# A minibinder for a metal-sulfur cluster assembly factor

The target was a metal-sulfur cluster assembly factor from Chitinophagaceae. Its binding site comprised an extended N-terminal segment, the helix that follows, and a neighbouring patch with acidic side chains.

Target sequence: MNIDITDPHYSEKMKVLQALYGVKDPELNINIVDLGLVYDIFINEEQKKVRIEMTLSTRSCPLGGIITNHARVAIEDELEGYEAEVELVWEPKWNYDNISAEGRAALGL

Starting binder, 85 residues: GEPEKIEIKSKEDLRKVWDEMREIGLEIYRKHPDKFKGKIYLANSSLREIDGKRYYYFALKAEFDGKEEIFKSFKALREFKKKVQ

Predicted structure:
Amino acid sequence: MNIDITDPHYSEKMKVLQALYGVKDPELNINIVDLGLVYDIFINEEQKKVRIEMTLSTRSCPLGGIITNHARVAIEDELEGYEAEVELVWEPKWNYDNISAEGRAALGL
Amino acid sequence: GEPEKIEIKSKEDLRKVWDEMREIGLEIYRKHPDKFKGKIYLANSSLREIDGKRYYYFALKAEFDGKEEIFKSFKALREFKKKVQ
């Protein structure tokens, strides 16, 4: 996921990113940003809504509800007054190449 | 260049890194808007915990003058700014 430094919503997107660093996959004990699970952040300032698009390693991940709920709560705690929605998407399909270099080092890859 | 490993002790530390990174990036962008294809992006960055301490690793990416540039430290970013002045 890339964030344009000229984006008019840069400040809000960075707060979302900061919140998401605190959200870990409980099996891997690595945050979901470093795992490459977060695809996009959308800010609607007019309506005070944040939507993130993220994925999971598999569609059948039993921890998906825990991870997505933690992400929603973390975003709403960081961005006061905003309502957050976490949308699970399955395209593009997640794979290990999505993991950051530092995340791959943490996994011994 | 060598990725810069920045210790993060608080939310304010991370915000200061992002603010300084953006400020330098915007200075380069504004001086040479016709040399960029697209924008300057904060790319796959990492916040990693090692021995109870948190470290941030950043990467700014841009296409400048037809060439992909990747900056993984403030030193690299400032050197590039000076080079293209």

The binder laid its first strand along target I3 and I5 and on toward D34 and E102, while its first helix faced the target helix carrying Y10, M14, Q18 and Y21. Every structure and outcome here came from a prediction model, and none was measured in a lab. Each trial made one swap in the parent sequence, the best design up to that point, and was compared with it.

## The binder's strands

Trial 1 was L47D, in the first strand, where the leucine lay against target Y21 and its backbone hydrogen-bonded to N31. Predicted binding was weaker. The aspartate formed a salt bridge with target K24 and touched N31, but the binder shifted, and its I40 and L42 lost their backbone pairing with target I5 and I3. A charge was probably a poor substitute for nonpolar cover on the Y21 ring.

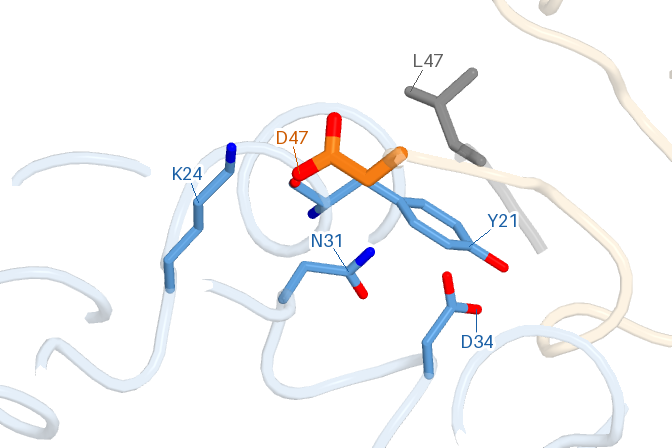
L47D near target Y21, K24, N31 and D34, with the old side chain in gray, the new one in orange and target residues in blue. The close-ups each come from a single predicted structure, whose polar contacts are dashed; the text goes by what most predictions agree on, which may be fewer bonds.

In trial 2, S45A replaced a first-strand serine that hydrogen-bonded to target Y21 through both backbone and side chain. The modelled interaction got weaker. Alanine only grazed target Y21 and D34, which suggested that the small hydroxyl had been a useful anchor.

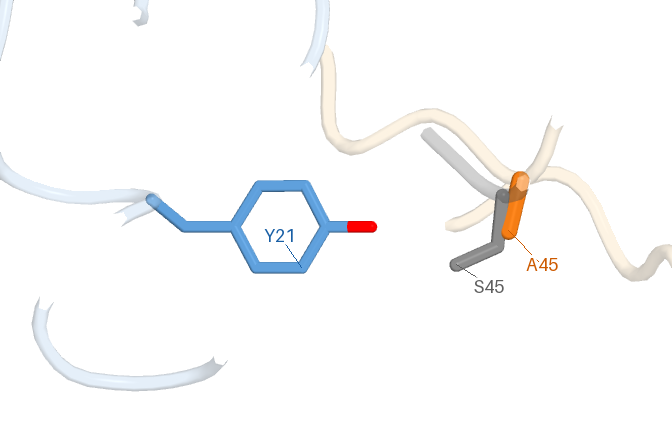
S45A beside target Y21.

Trial 3, L60Q, changed a second-strand leucine that just reached target I5. This design was less likely to bind, by the model. Glutamine touched I5 just as lightly, while binder Y56 loosened from target Y21. The contacts explained little, though a polar group may have disturbed the binder's own packing.

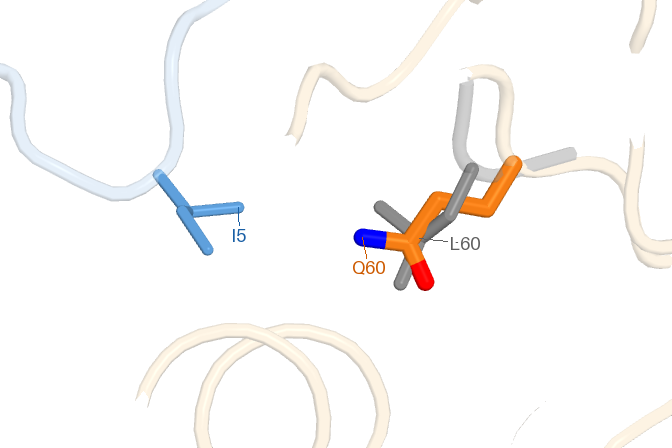
L60Q beside target I5.

## The binder's first helix

Binder L14 rested against target Q18, and trial 4 tested L14R. Predicted binding was far weaker. The model could not place the binder with confidence, so there were no new contacts to read. A long, charged side chain may have been hard to accommodate between the helices.

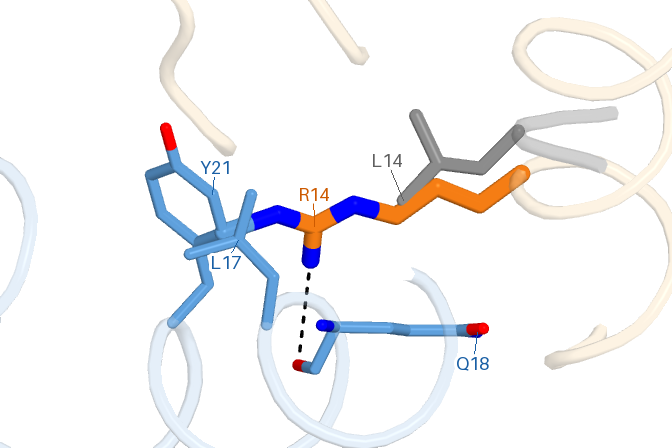
L14R with target L17, Q18 and Y21.

Farther along the helix, trial 5 made L26M at a leucine in contact with target I5. The modelled interaction was essentially unchanged. Methionine kept I5 and added T6, so either nonpolar side chain seemed adequate. The parent sequence retained leucine.

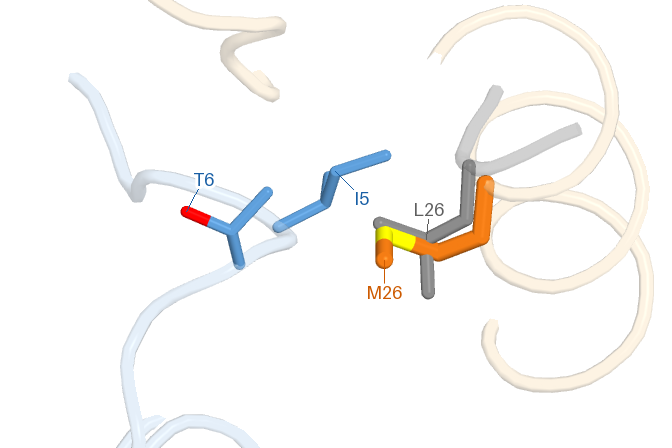
L26M with target I5 and T6.

Trial 6 was R15Q, at an arginine that only brushed target Q18. Predicted binding was stronger, and this design became the parent sequence. The glutamine itself made only a glancing contact with target K15, and removing a positive charge near that lysine may have eased repulsion. Elsewhere, binder W18 packed against target Y10, and binder R22 and N44 gained hydrogen bonds to the target's D7 backbone and E102, respectively. Binder L26 and Y56 lost their packing on target I5 and Y21.

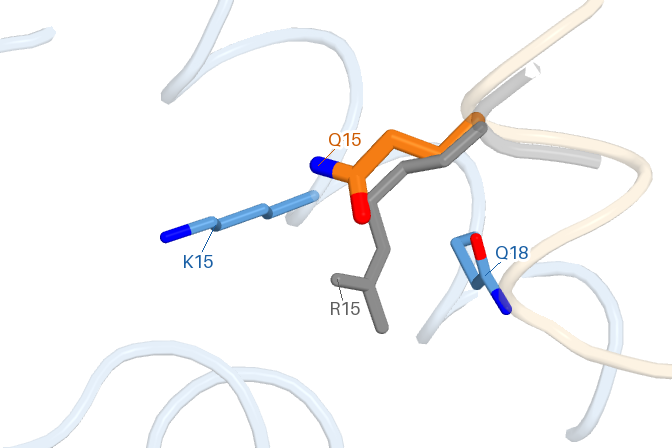
R15Q with target K15 and Q18.

## Facing the target helix

In trial 7, L42P altered a first-strand leucine that paired its backbone with target I3 and set its side chain against M14. The result was inferior by the score. Proline still touched target M14 and also reached Y10, but the I3 pairing was gone. Proline has no amide hydrogen to donate, a likely handicap in a strand pairing with the target.

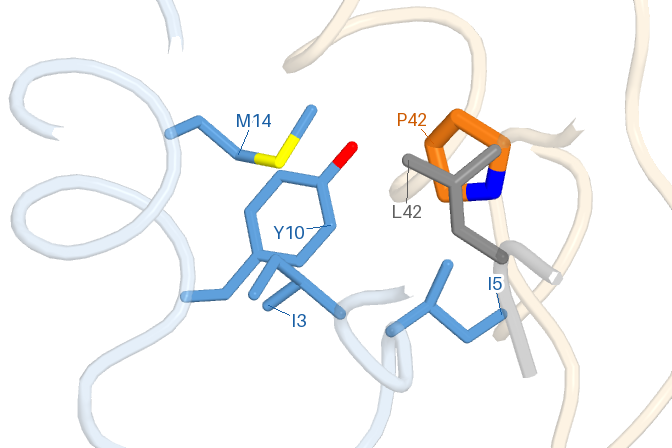
L42P among target I3, I5, Y10 and M14.

Trial 8 introduced Y56K in the second strand, where the tyrosine by then made only slight contact with target Y21. The modelled interaction got much weaker. Lysine was equally peripheral, and binder W18, Y41 and N44 lost contacts with target Y10, D4 and E102, respectively. These changes did not readily explain so large a drop; perhaps the ring had supported the binder's own structure.

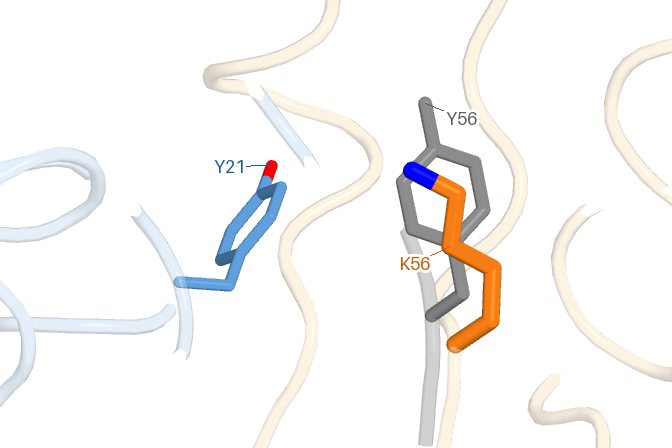
Y56K beside target Y21.

Trial 9, W18F, addressed the first-helix tryptophan that spread across target Y10, M14, L17, Q18 and Y21, with a backbone hydrogen bond to Y10. Predicted binding stayed about the same, and the swap was not kept. Phenylalanine preserved only that bond and the M14 contact. The tryptophan's broad footprint apparently overstated its contribution.

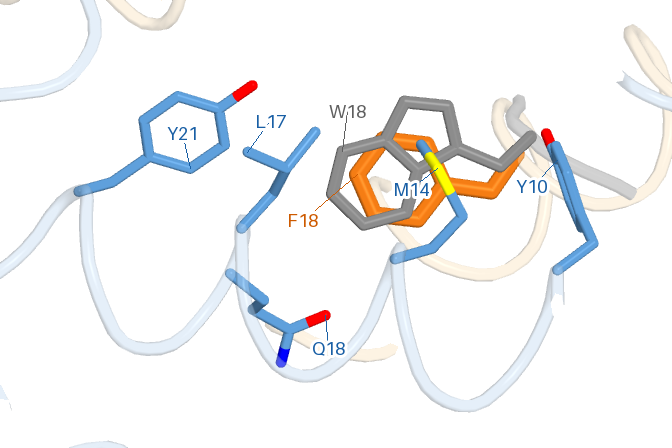
W18F against target Y10, M14, L17, Q18 and Y21.

## Around target Y21 and D34

First-strand S46 hydrogen-bonded to target D34 and touched E102 before trial 10 made S46I. The design was about as likely to bind, by the model, so serine stayed. Isoleucine lay against target D34 and S100, and that packing may have offset the lost hydrogen bond.

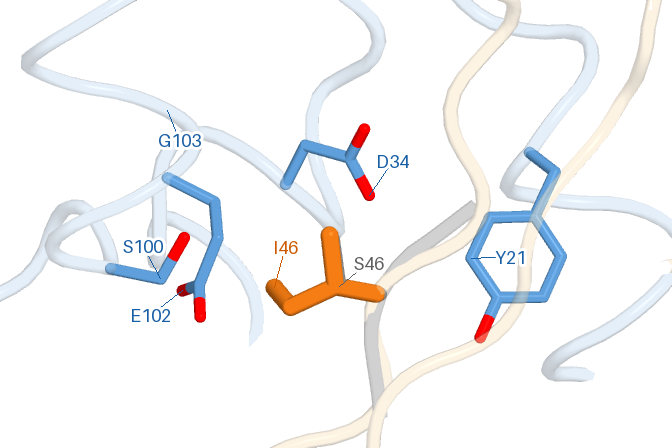
S46I with target Y21, D34, S100, E102 and G103.

Trial 11 was R54H, at a second-strand arginine with no consistent target contact. The score did not distinguish it from the parent sequence, which was retained. Histidine also made no lasting contact, as would suit a position outside the interface.

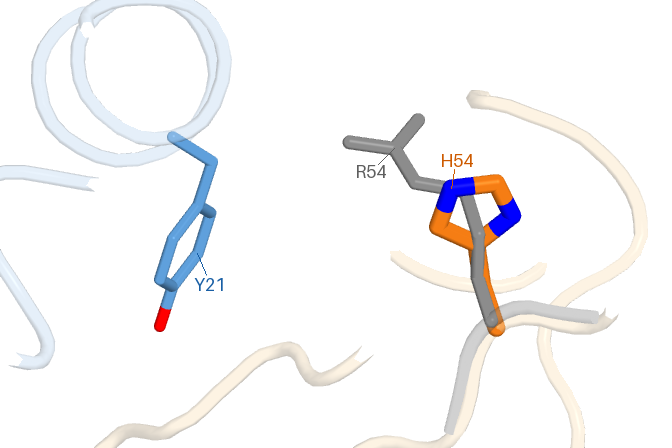
R54H with target Y21.

Trial 12 returned to the serine hydrogen-bonded to target Y21, with S45F. Predicted binding was much weaker. The ring reached target M1, I3 and L17 and the backbone bond to Y21 survived, but the side-chain bond was lost. With alanine also unfavourable, the hydroxyl seemed to matter, and the ring's bulk may have added crowding.

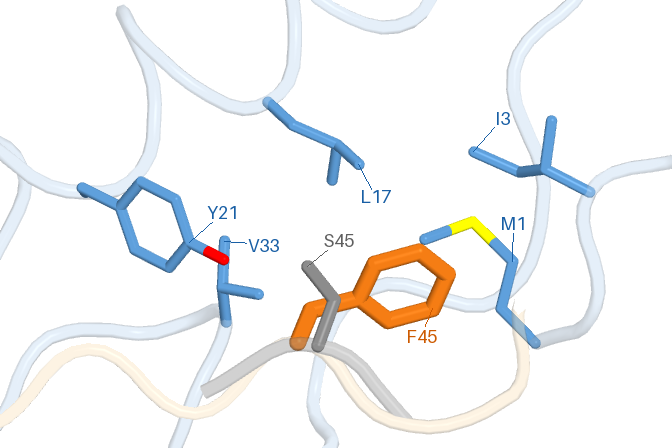
S45F among target M1, I3, L17, Y21 and V33.

In trial 13, W18E put an acid in place of the tryptophan spanning the target helix from Y10 to Y21. The modelled interaction hardly changed, and tryptophan remained. Glutamate touched target M14 and hydrogen-bonded to Q18. Together with phenylalanine, it suggested that this position needed neither great size nor aromatic character.

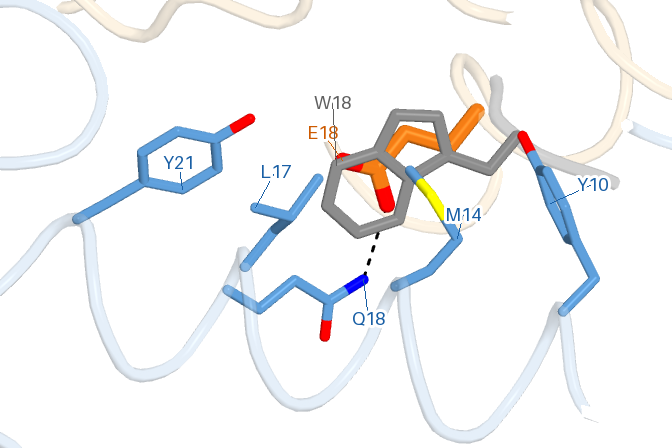
W18E against target Y10, M14, L17, Q18 and Y21.

## Along the first strand

Trial 14, L42A, shortened the leucine that paired with target I3 and packed against M14. The design was far less likely to bind, by the model. The binder moved: the alanine's backbone bonded to target Y21, and binder G38 replaced I40 as the partner of target I5. Alanine can pair as a strand, so the leucine side chain probably helped hold the register. Proline, which kept the M14 contact, had cost less.

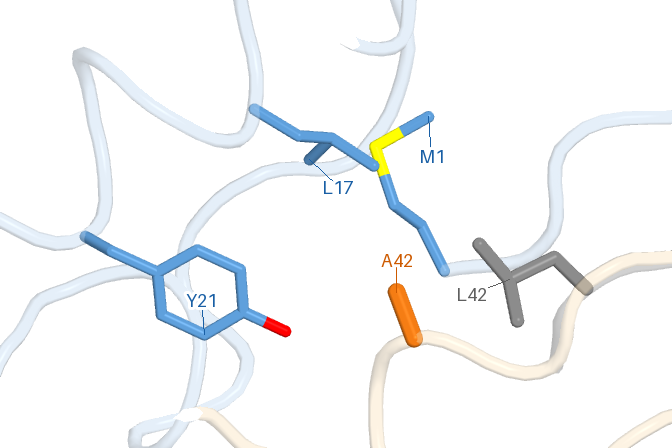
L42A with target M1, L17 and Y21, the old binder superimposed on the new pose.

Next door, binder Y41 lay across target N2, I3 and D4, and trial 15 tested Y41E. Predicted binding was weaker. Glutamate touched and hydrogen-bonded to N2 alone, and binder L42 lost its contact with target M14. The flat ring likely covered this segment better, and a negative charge near target D4 may also have hurt.

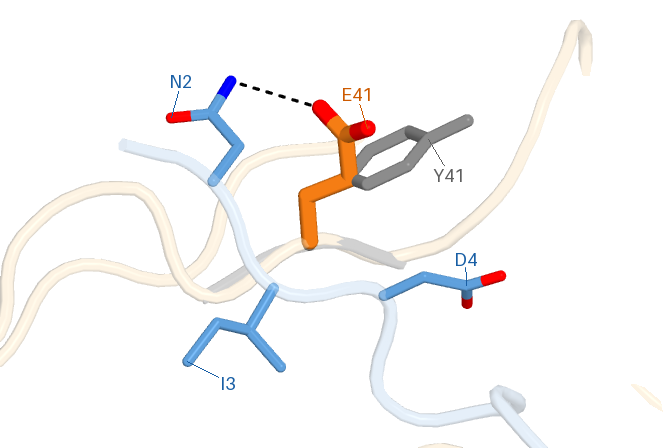
Y41E with target N2, I3 and D4.

Trial 16 was R48M, toward the strand's other end, where the arginine touched target A105 and A106. The modelled interaction got stronger, and the swap was kept. Methionine settled against target I30, D34, E102 and G103, although binder N44 lost its hydrogen bond to E102. Despite the nearby acids, the arginine had formed no salt bridge, and a flexible nonpolar chain probably fitted better against I30 and G103.

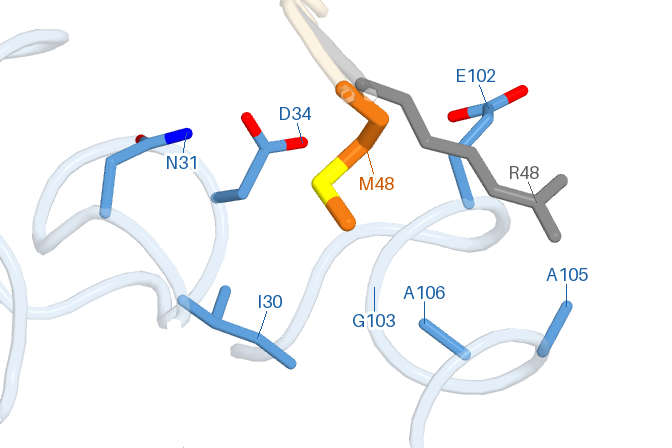
R48M among target I30, N31, D34, E102, G103, A105 and A106.

## The complex as a whole

The best design carried R15Q/R48M. Its predicted binding was far stronger than that of the starting binder, and its interface was modelled with confidence.

Final sequence: GEPEKIEIKSKEDLQKVWDEMREIGLEIYRKHPDKFKGKIYLANSSLMEIDGKRYYYFALKAEFDGKEEIFKSFKALREFKKKVQ

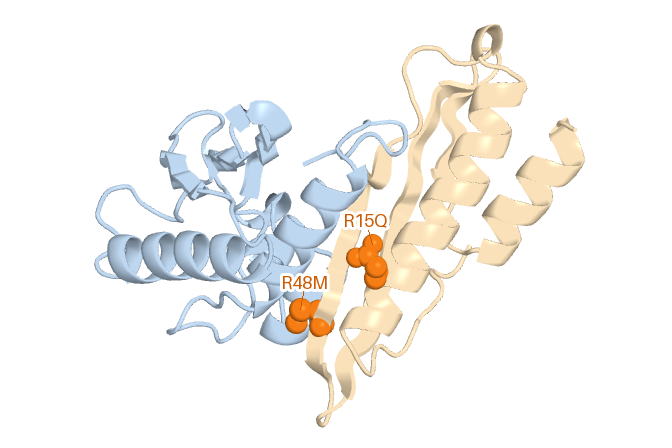
The whole final complex, with the target in pale blue, the binder in pale orange and the side chains changed from the start as orange spheres.

## What the target wanted

The predictions favoured a binder whose first strand carried the interface, with I40 and L42 paired to the backbone of target I5 and I3. Along that strand they preferred an aromatic ring at 41 over target N2 and D4, leucine at 42 against M14, a small hydroxyl at 45 for Y21, a nonpolar side chain at 47 on the same tyrosine, and methionine at 48 beside I30 and G103. Elsewhere in the binder, they favoured neutral glutamine at 15 and keeping L14, Y56 and L60, whose sparse contacts understated their predicted importance. Binder positions 18, 26, 46 and 54 tolerated the swaps tried.

The changes to avoid, by the model, were acids at binder positions 41 and 47, positive charges at 14 and 56, glutamine at 60, proline or alanine at 42, and alanine or a bulky ring at 45. A new salt bridge or extra packing did not improve predicted binding when it came at the cost of the strand pairing or the serine's bond to target Y21.